Student: The target is the proteic killer suppression protein: MRDIKHRGLRELFENGQSRYVDKRFQKNALLILDHLDGIADLADCMGVRKFHPLIGNRAGQYAMSVSGNWRITFTWDGKDIVILDLEDYH

The starting design is a 65-residue minibinder: NEEDEKAKKAEELIDYILLLAMFITMLKKKMRREGKEDDPEAREGLKEFKKTLREAIEELIEVLQ

Co-folded model of the target and the binder:
């Protein structure tokens, strides 16, 4: 994992907590971030937290479910992960 | 124009369908490698990919009409 663009997720990953991430999501979000930090390739995401690709103008992005409709989005460039956002998706 | 927008959408759906098919194959291979062909969580993940694939195919059919 090369970078985290979202401030709250970056603080959560670095410090174990962040006031910019709802406390309901912090445990699951941290588990996702720890997983993505440890992958060797995208196959390590298969079957994990509804991992799936995004379509259209978001092609090249992927998502994992945090809770309910909330997801973490990220890119994979063939070598590394960049965490983009924590977003509510319907 | 409308025909250009439909062609662009169809191309996006085709690319997405191919990617989903590849991910289904990768997940099946991972399940076999790890002995998880009957694991409920793995099977649910596979079911979700197949559902998403079916929906994308249905959308493509609508765009091409």

Where do they meet?

Tutor: Mostly along the target's loops from Met46 to Gly56. The binder's first helix lies against target Met46, Phe51 and Pro53, while its second reaches Phe51 and His52. Every structure and binding effect we discuss is computed, not measured.

Student: Binder Phe49, in the second helix, rests against target Phe51 and His52. Which way, if any, would Phe49Trp move binding?

Tutor: Sharply downward, in the prediction. No reliable pose emerges; perhaps tryptophan is too bulky here.

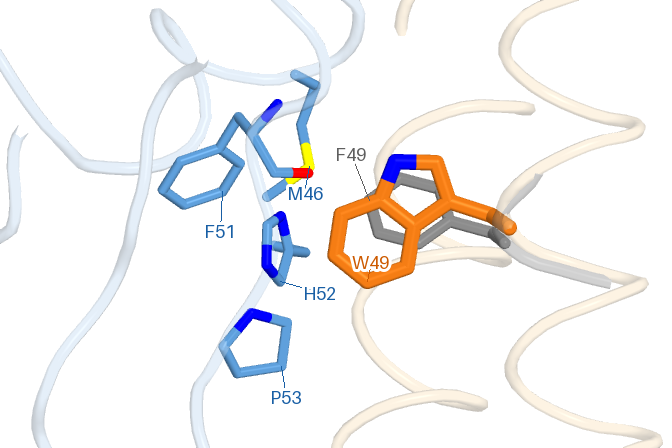
Phe49Trp overlaid on the earlier pose, with the old side chain gray, the new one orange, and target Met46, Phe51, His52 and Pro53 blue. In every panel, a dashed line is a polar contact in that particular model; some don't hold up in repeat predictions, and the text doesn't count them.

Student: Binder Leu20, in the first helix, touches target Pro53. Could Leu20Phe boost binding?

Tutor: No, predicted binding falls. The binder's placement becomes uncertain, possibly because the rigid ring crowds the proline.

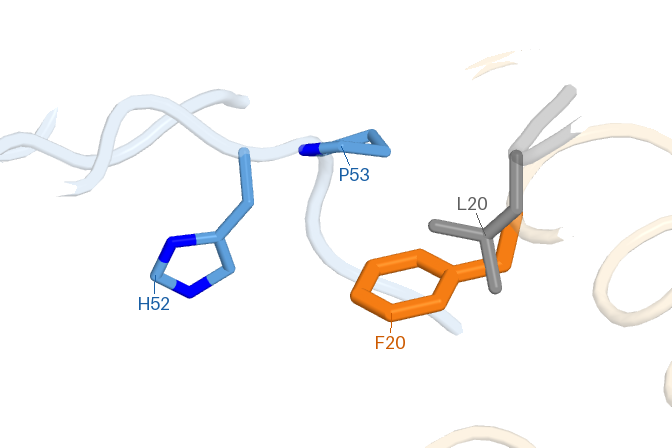
Leu20Phe beside target His52 and Pro53.

Student: Binder Lys30 lies against target Met46 and hydrogen-bonds to its backbone. Is Lys30Trp expected to increase affinity?

Tutor: No, a decrease is expected, with no dependable pose. Tryptophan probably cannot mimic lysine's flexible reach toward that backbone.

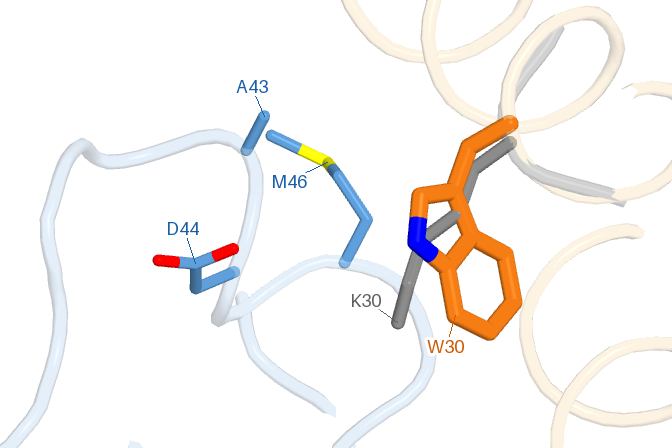
Lys30Trp overlaid on the earlier pose, near target Ala43, Asp44 and Met46.

Student: Back at binder Phe49, beside target Phe51 and His52, is Phe49Asn an improvement?

Tutor: No, it is a large predicted step backward. No convincing arrangement appears; a small polar amide may cover those rings poorly.

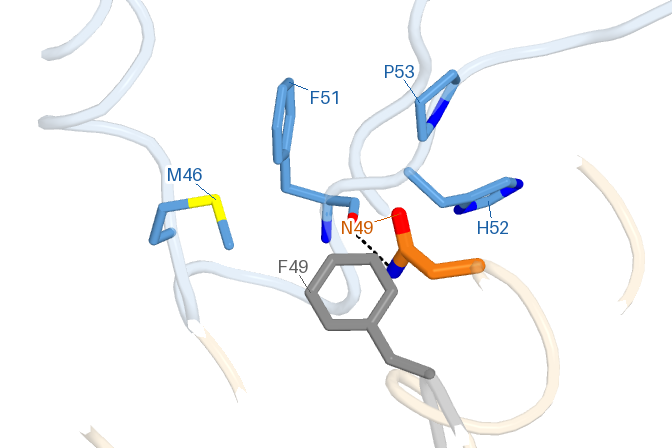
Phe49Asn near target Met46, Phe51, His52 and Pro53.

Student: Binder Thr52, in the second helix, has no consistent target contact. Is binding preserved with Thr52Arg?

Tutor: Preserved and greatly improved, as modelled. Arginine lies against target His52 and hydrogen-bonds to it and Tyr89, so its reach apparently outweighs repulsion from nearby target Arg71. Binder Glu44 gains a salt bridge to target Lys50, and binder Leu27 and Glu48 now touch target Gly47 and His52, respectively, though binder Lys30 loses its hydrogen bond. This variant becomes the working design.

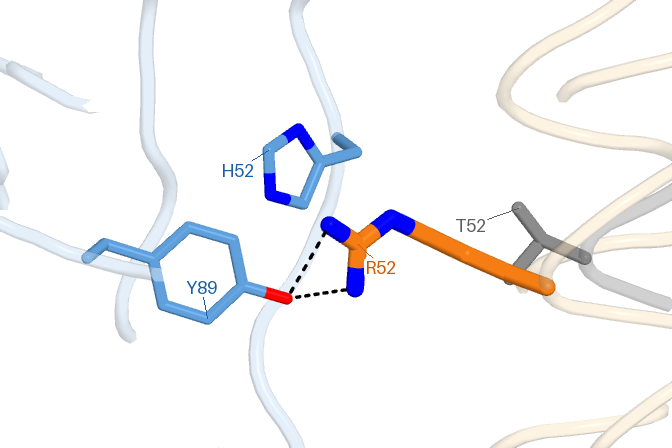
Thr52Arg with target His52 and Tyr89.

Student: Binder Gly45 also lacks a steady partner. Where would Gly45Asn move binding?

Tutor: Far downward, by prediction. Asparagine meets target Gly47 and hydrogen-bonds to its backbone, but binder Glu12, Leu27 and Glu48 lose contacts. Adding a side chain here may push the helices out of position.

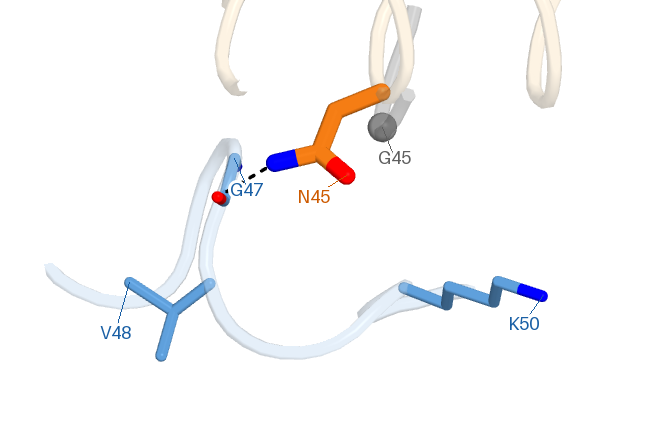
Gly45Asn near target Gly47, Val48 and Lys50.

Student: Binder Leu18 makes no lasting contact with the target. Could Leu18Gly strengthen binding?

Tutor: No, computed binding drops steeply. Glycine makes no contact either, and binder Glu12 and Glu48 lose target Gly56 and His52, respectively. Its flexibility probably destabilizes the first helix.

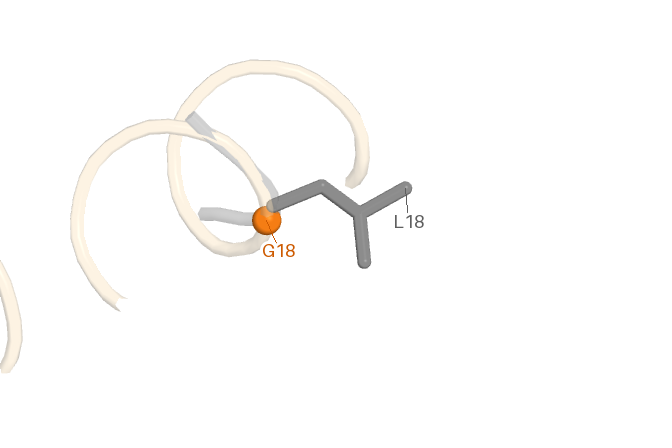
Leu18Gly, with no target residue close enough to draw.

Student: Binder Glu41 touches target Val48 and hydrogen-bonds to the Arg49 backbone. Should Glu41His raise affinity?

Tutor: No, a decrease is expected. Histidine only grazes target Gly47, and binder Glu44 loses its salt bridge. The ring seems a poor substitute for glutamate's hydrogen-bonding carboxylate.

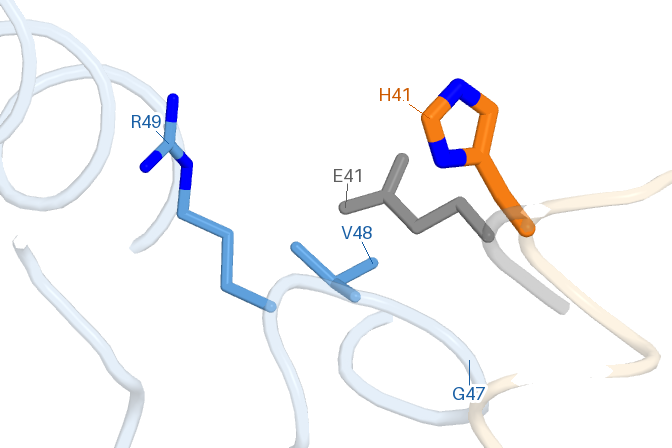
Glu41His beside target Gly47, Val48 and Arg49.

Student: Binder Met26 nestles against target Ala43 and Met46. Does Met26Gly improve on the working design?

Tutor: No, it is a major predicted setback. Glycine holds neither contact, presumably leaving that nonpolar patch uncovered while loosening the helix.

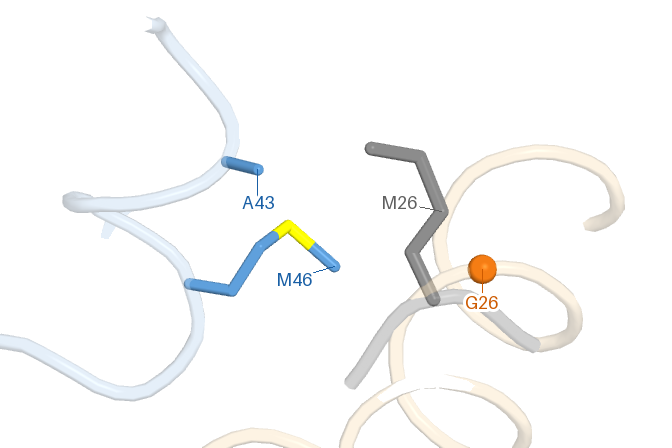
Met26Gly with target Ala43 and Met46.

Student: Binder Tyr16 lies along target Pro53, Leu54 and Ile55, hydrogen-bonding to the Pro53 backbone. Does Tyr16Phe preserve binding?

Tutor: No, modelled binding is reduced. The ring keeps its packing but loses the hydrogen bond. Although binder Lys30 regains its own bond, the result suggests that tyrosine's hydroxyl matters.

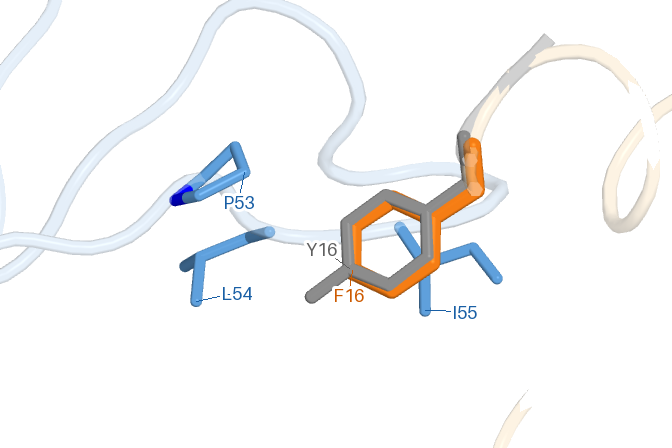
Tyr16Phe alongside target Pro53, Leu54 and Ile55.

Student: Binder Leu27 contacts target Met46 and Gly47. In what direction would Leu27Ile shift binding?

Tutor: Strongly downward, the prediction says. Isoleucine keeps only Met46, while binder Glu41 loses its hydrogen bond and Glu44 its salt bridge. Branching nearer the backbone may spoil the fit against this loop.

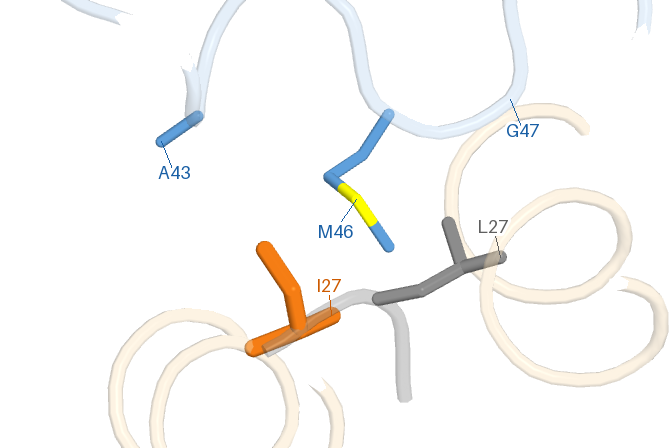
Leu27Ile near target Ala43, Met46 and Gly47.

Student: Could Tyr16Pro, replacing the binder's ring along target Pro53 to Ile55, boost binding?

Tutor: No, it is predicted to weaken binding greatly, and no trustworthy pose remains. Proline removes both ring and hydroxyl, and probably distorts the helix.

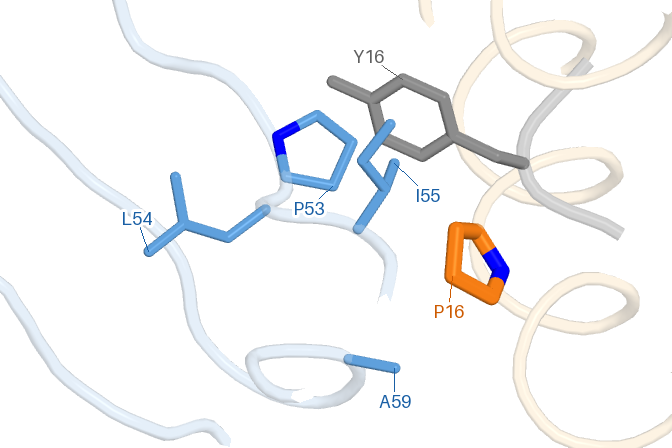
Tyr16Pro near target Pro53, Leu54, Ile55 and Ala59.

Student: Binder Glu48 sits against target Lys50 and His52. Is higher affinity expected from Glu48Gln?

Tutor: No, a large decrease is expected. Glutamine merely brushes Lys50, and binder Glu44's salt bridge disappears. The side chains are similar in shape, so the negative charge probably matters.

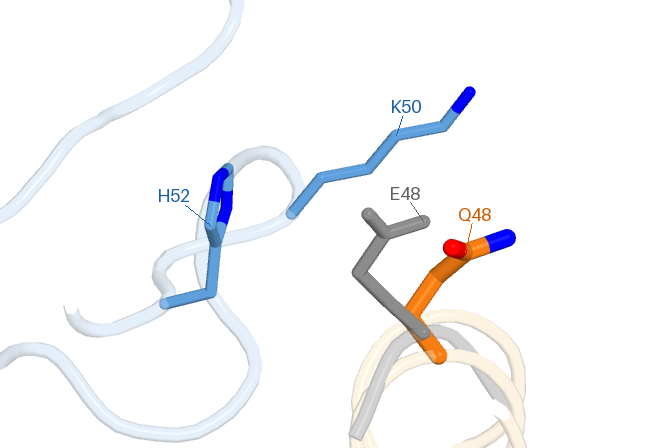
Glu48Gln with target Lys50 and His52.

Student: At that same glutamate, is Glu48Lys an improvement?

Tutor: No, it is a long step backward in the prediction, without a settled pose. A positive charge here plausibly repels target Lys50.

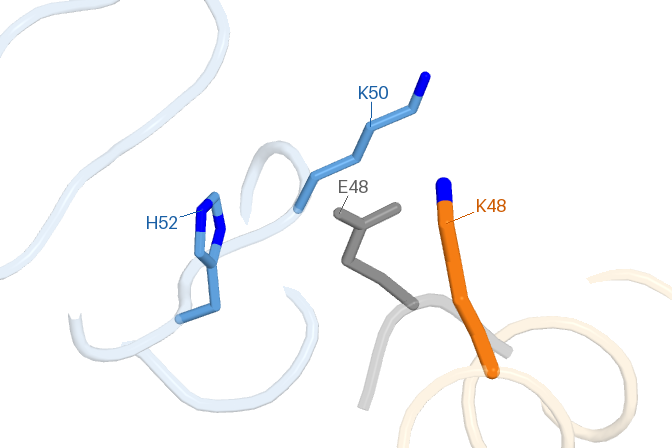
Glu48Lys with target Lys50 and His52.

Student: In the working design, binder Phe49 touches target Met46, Phe51 and His52. Is binding preserved with Phe49Leu?

Tutor: Preserved and improved, by prediction. Leucine touches only His52. Binder Lys30 recovers its bond to the target Met46 backbone and binder Glu12 reaches target Ile55, though binder Glu44's salt bridge and Glu48's contact with target His52 go. The contacts alone don't explain the gain; a smaller nonpolar side chain may let the helices settle better. This replacement joins the working design.

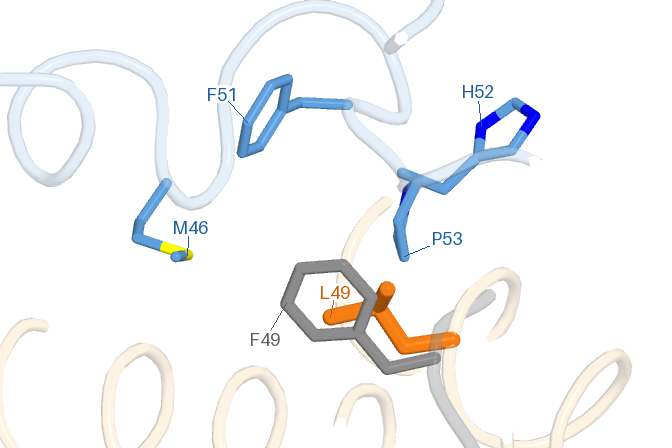
Phe49Leu near target Met46, Phe51, His52 and Pro53.

Student: Binder Tyr16 still spans target Pro53 to Ile55. Which way would Tyr16Glu move binding?

Tutor: Steeply downward, as computed. Glutamate touches target Ile55 and bonds to the Gly56 backbone, but abandons Pro53 and Leu54, and binder Glu12 loses its contacts. The new bond apparently cannot replace tyrosine's ring and hydroxyl.

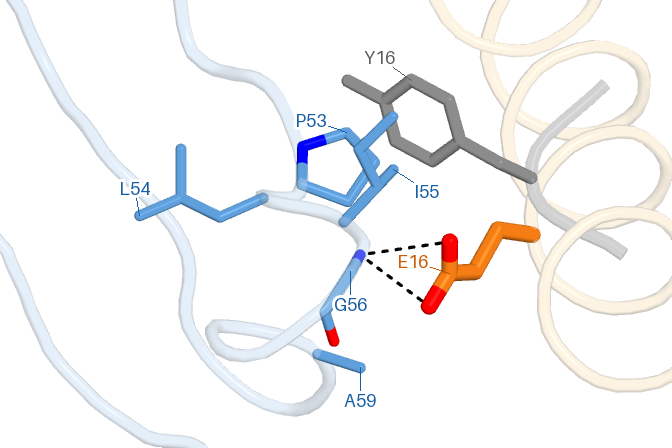
Tyr16Glu beside target Pro53, Leu54, Ile55 and Gly56.

Student: Binder Phe23 sits among target Met46, Phe51, Pro53 and Tyr62. Could Phe23Leu boost binding?

Tutor: No, predicted binding declines. Leucine retains Met46 and Pro53 but misses the aromatic residues, probably underfilling this hollow.

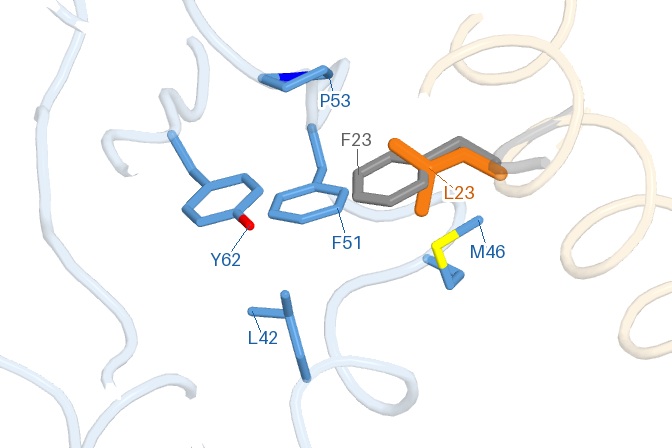
Phe23Leu among target Leu42, Met46, Phe51, Pro53 and Tyr62.

Student: Binder Glu41 still bonds to the target Arg49 backbone. Is Glu41Leu expected to increase affinity?

Tutor: No, a decrease is expected. Leucine just skims target Gly47, and its side chain cannot hydrogen-bond, which likely explains the loss.

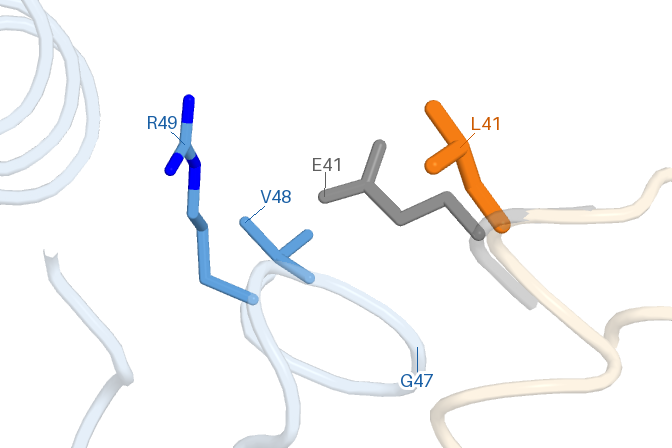
Glu41Leu beside target Gly47, Val48 and Arg49.

Student: Binder Arg52 leans on and hydrogen-bonds to target His52, close to the positive target Arg71. Is Arg52Glu an improvement?

Tutor: No, predicted binding is much worse. Glutamate still touches His52 but loses the hydrogen bond. Arginine's length and donor groups seem to count for more than relieving charge repulsion.

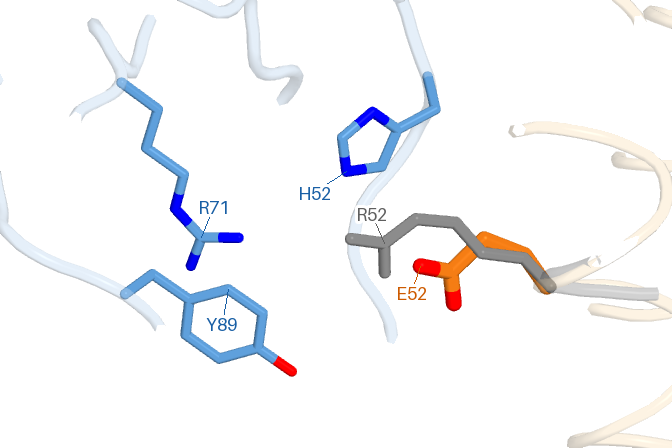
Arg52Glu with target His52, Arg71 and Tyr89.

Student: Which design comes out best?

Tutor: The one carrying Thr52Arg and Phe49Leu, with a confidently modelled interface and far better predicted binding than the start: NEEDEKAKKAEELIDYILLLAMFITMLKKKMRREGKEDDPEAREGLKELKKRLREAIEELIEVLQ

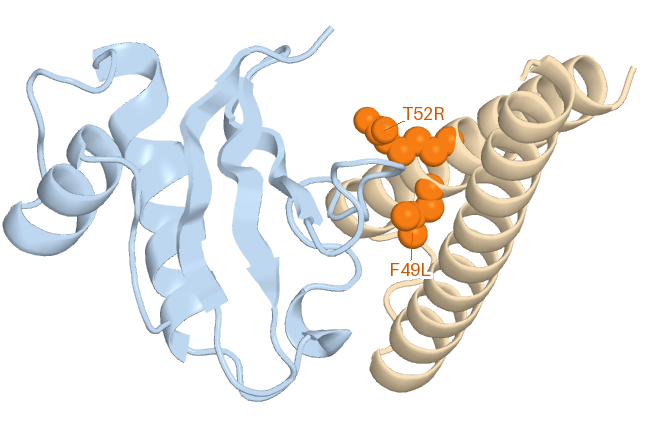
The final complex, target pale blue and binder pale orange, with binder Leu49 and Arg52 as orange spheres.

Student: So what does this target want from a binder?

Tutor: On the binder's first helix, the predictions favor a closely fitted, largely nonpolar face: Tyr16 with its hydroxyl at the target Pro53 backbone, aromatic Phe23 reaching target Phe51 and Tyr62, Leu20 on target Pro53, and Met26, Leu27 and flexible Lys30 around target Met46.

On the second helix, they favor Glu41 bonding to the target's backbone, a negative Glu48 beside target Lys50, a medium-sized nonpolar residue at 49, and a long hydrogen-bond donor, Arg52, at target His52.

They disfavor glycine or proline at the tested first-helix positions, large rings at 20 and 30, tryptophan or asparagine at 49, and asparagine in place of Gly45. Even conservative replacements can cost predicted affinity when they remove a hydroxyl, neutralize a charge or move a branch.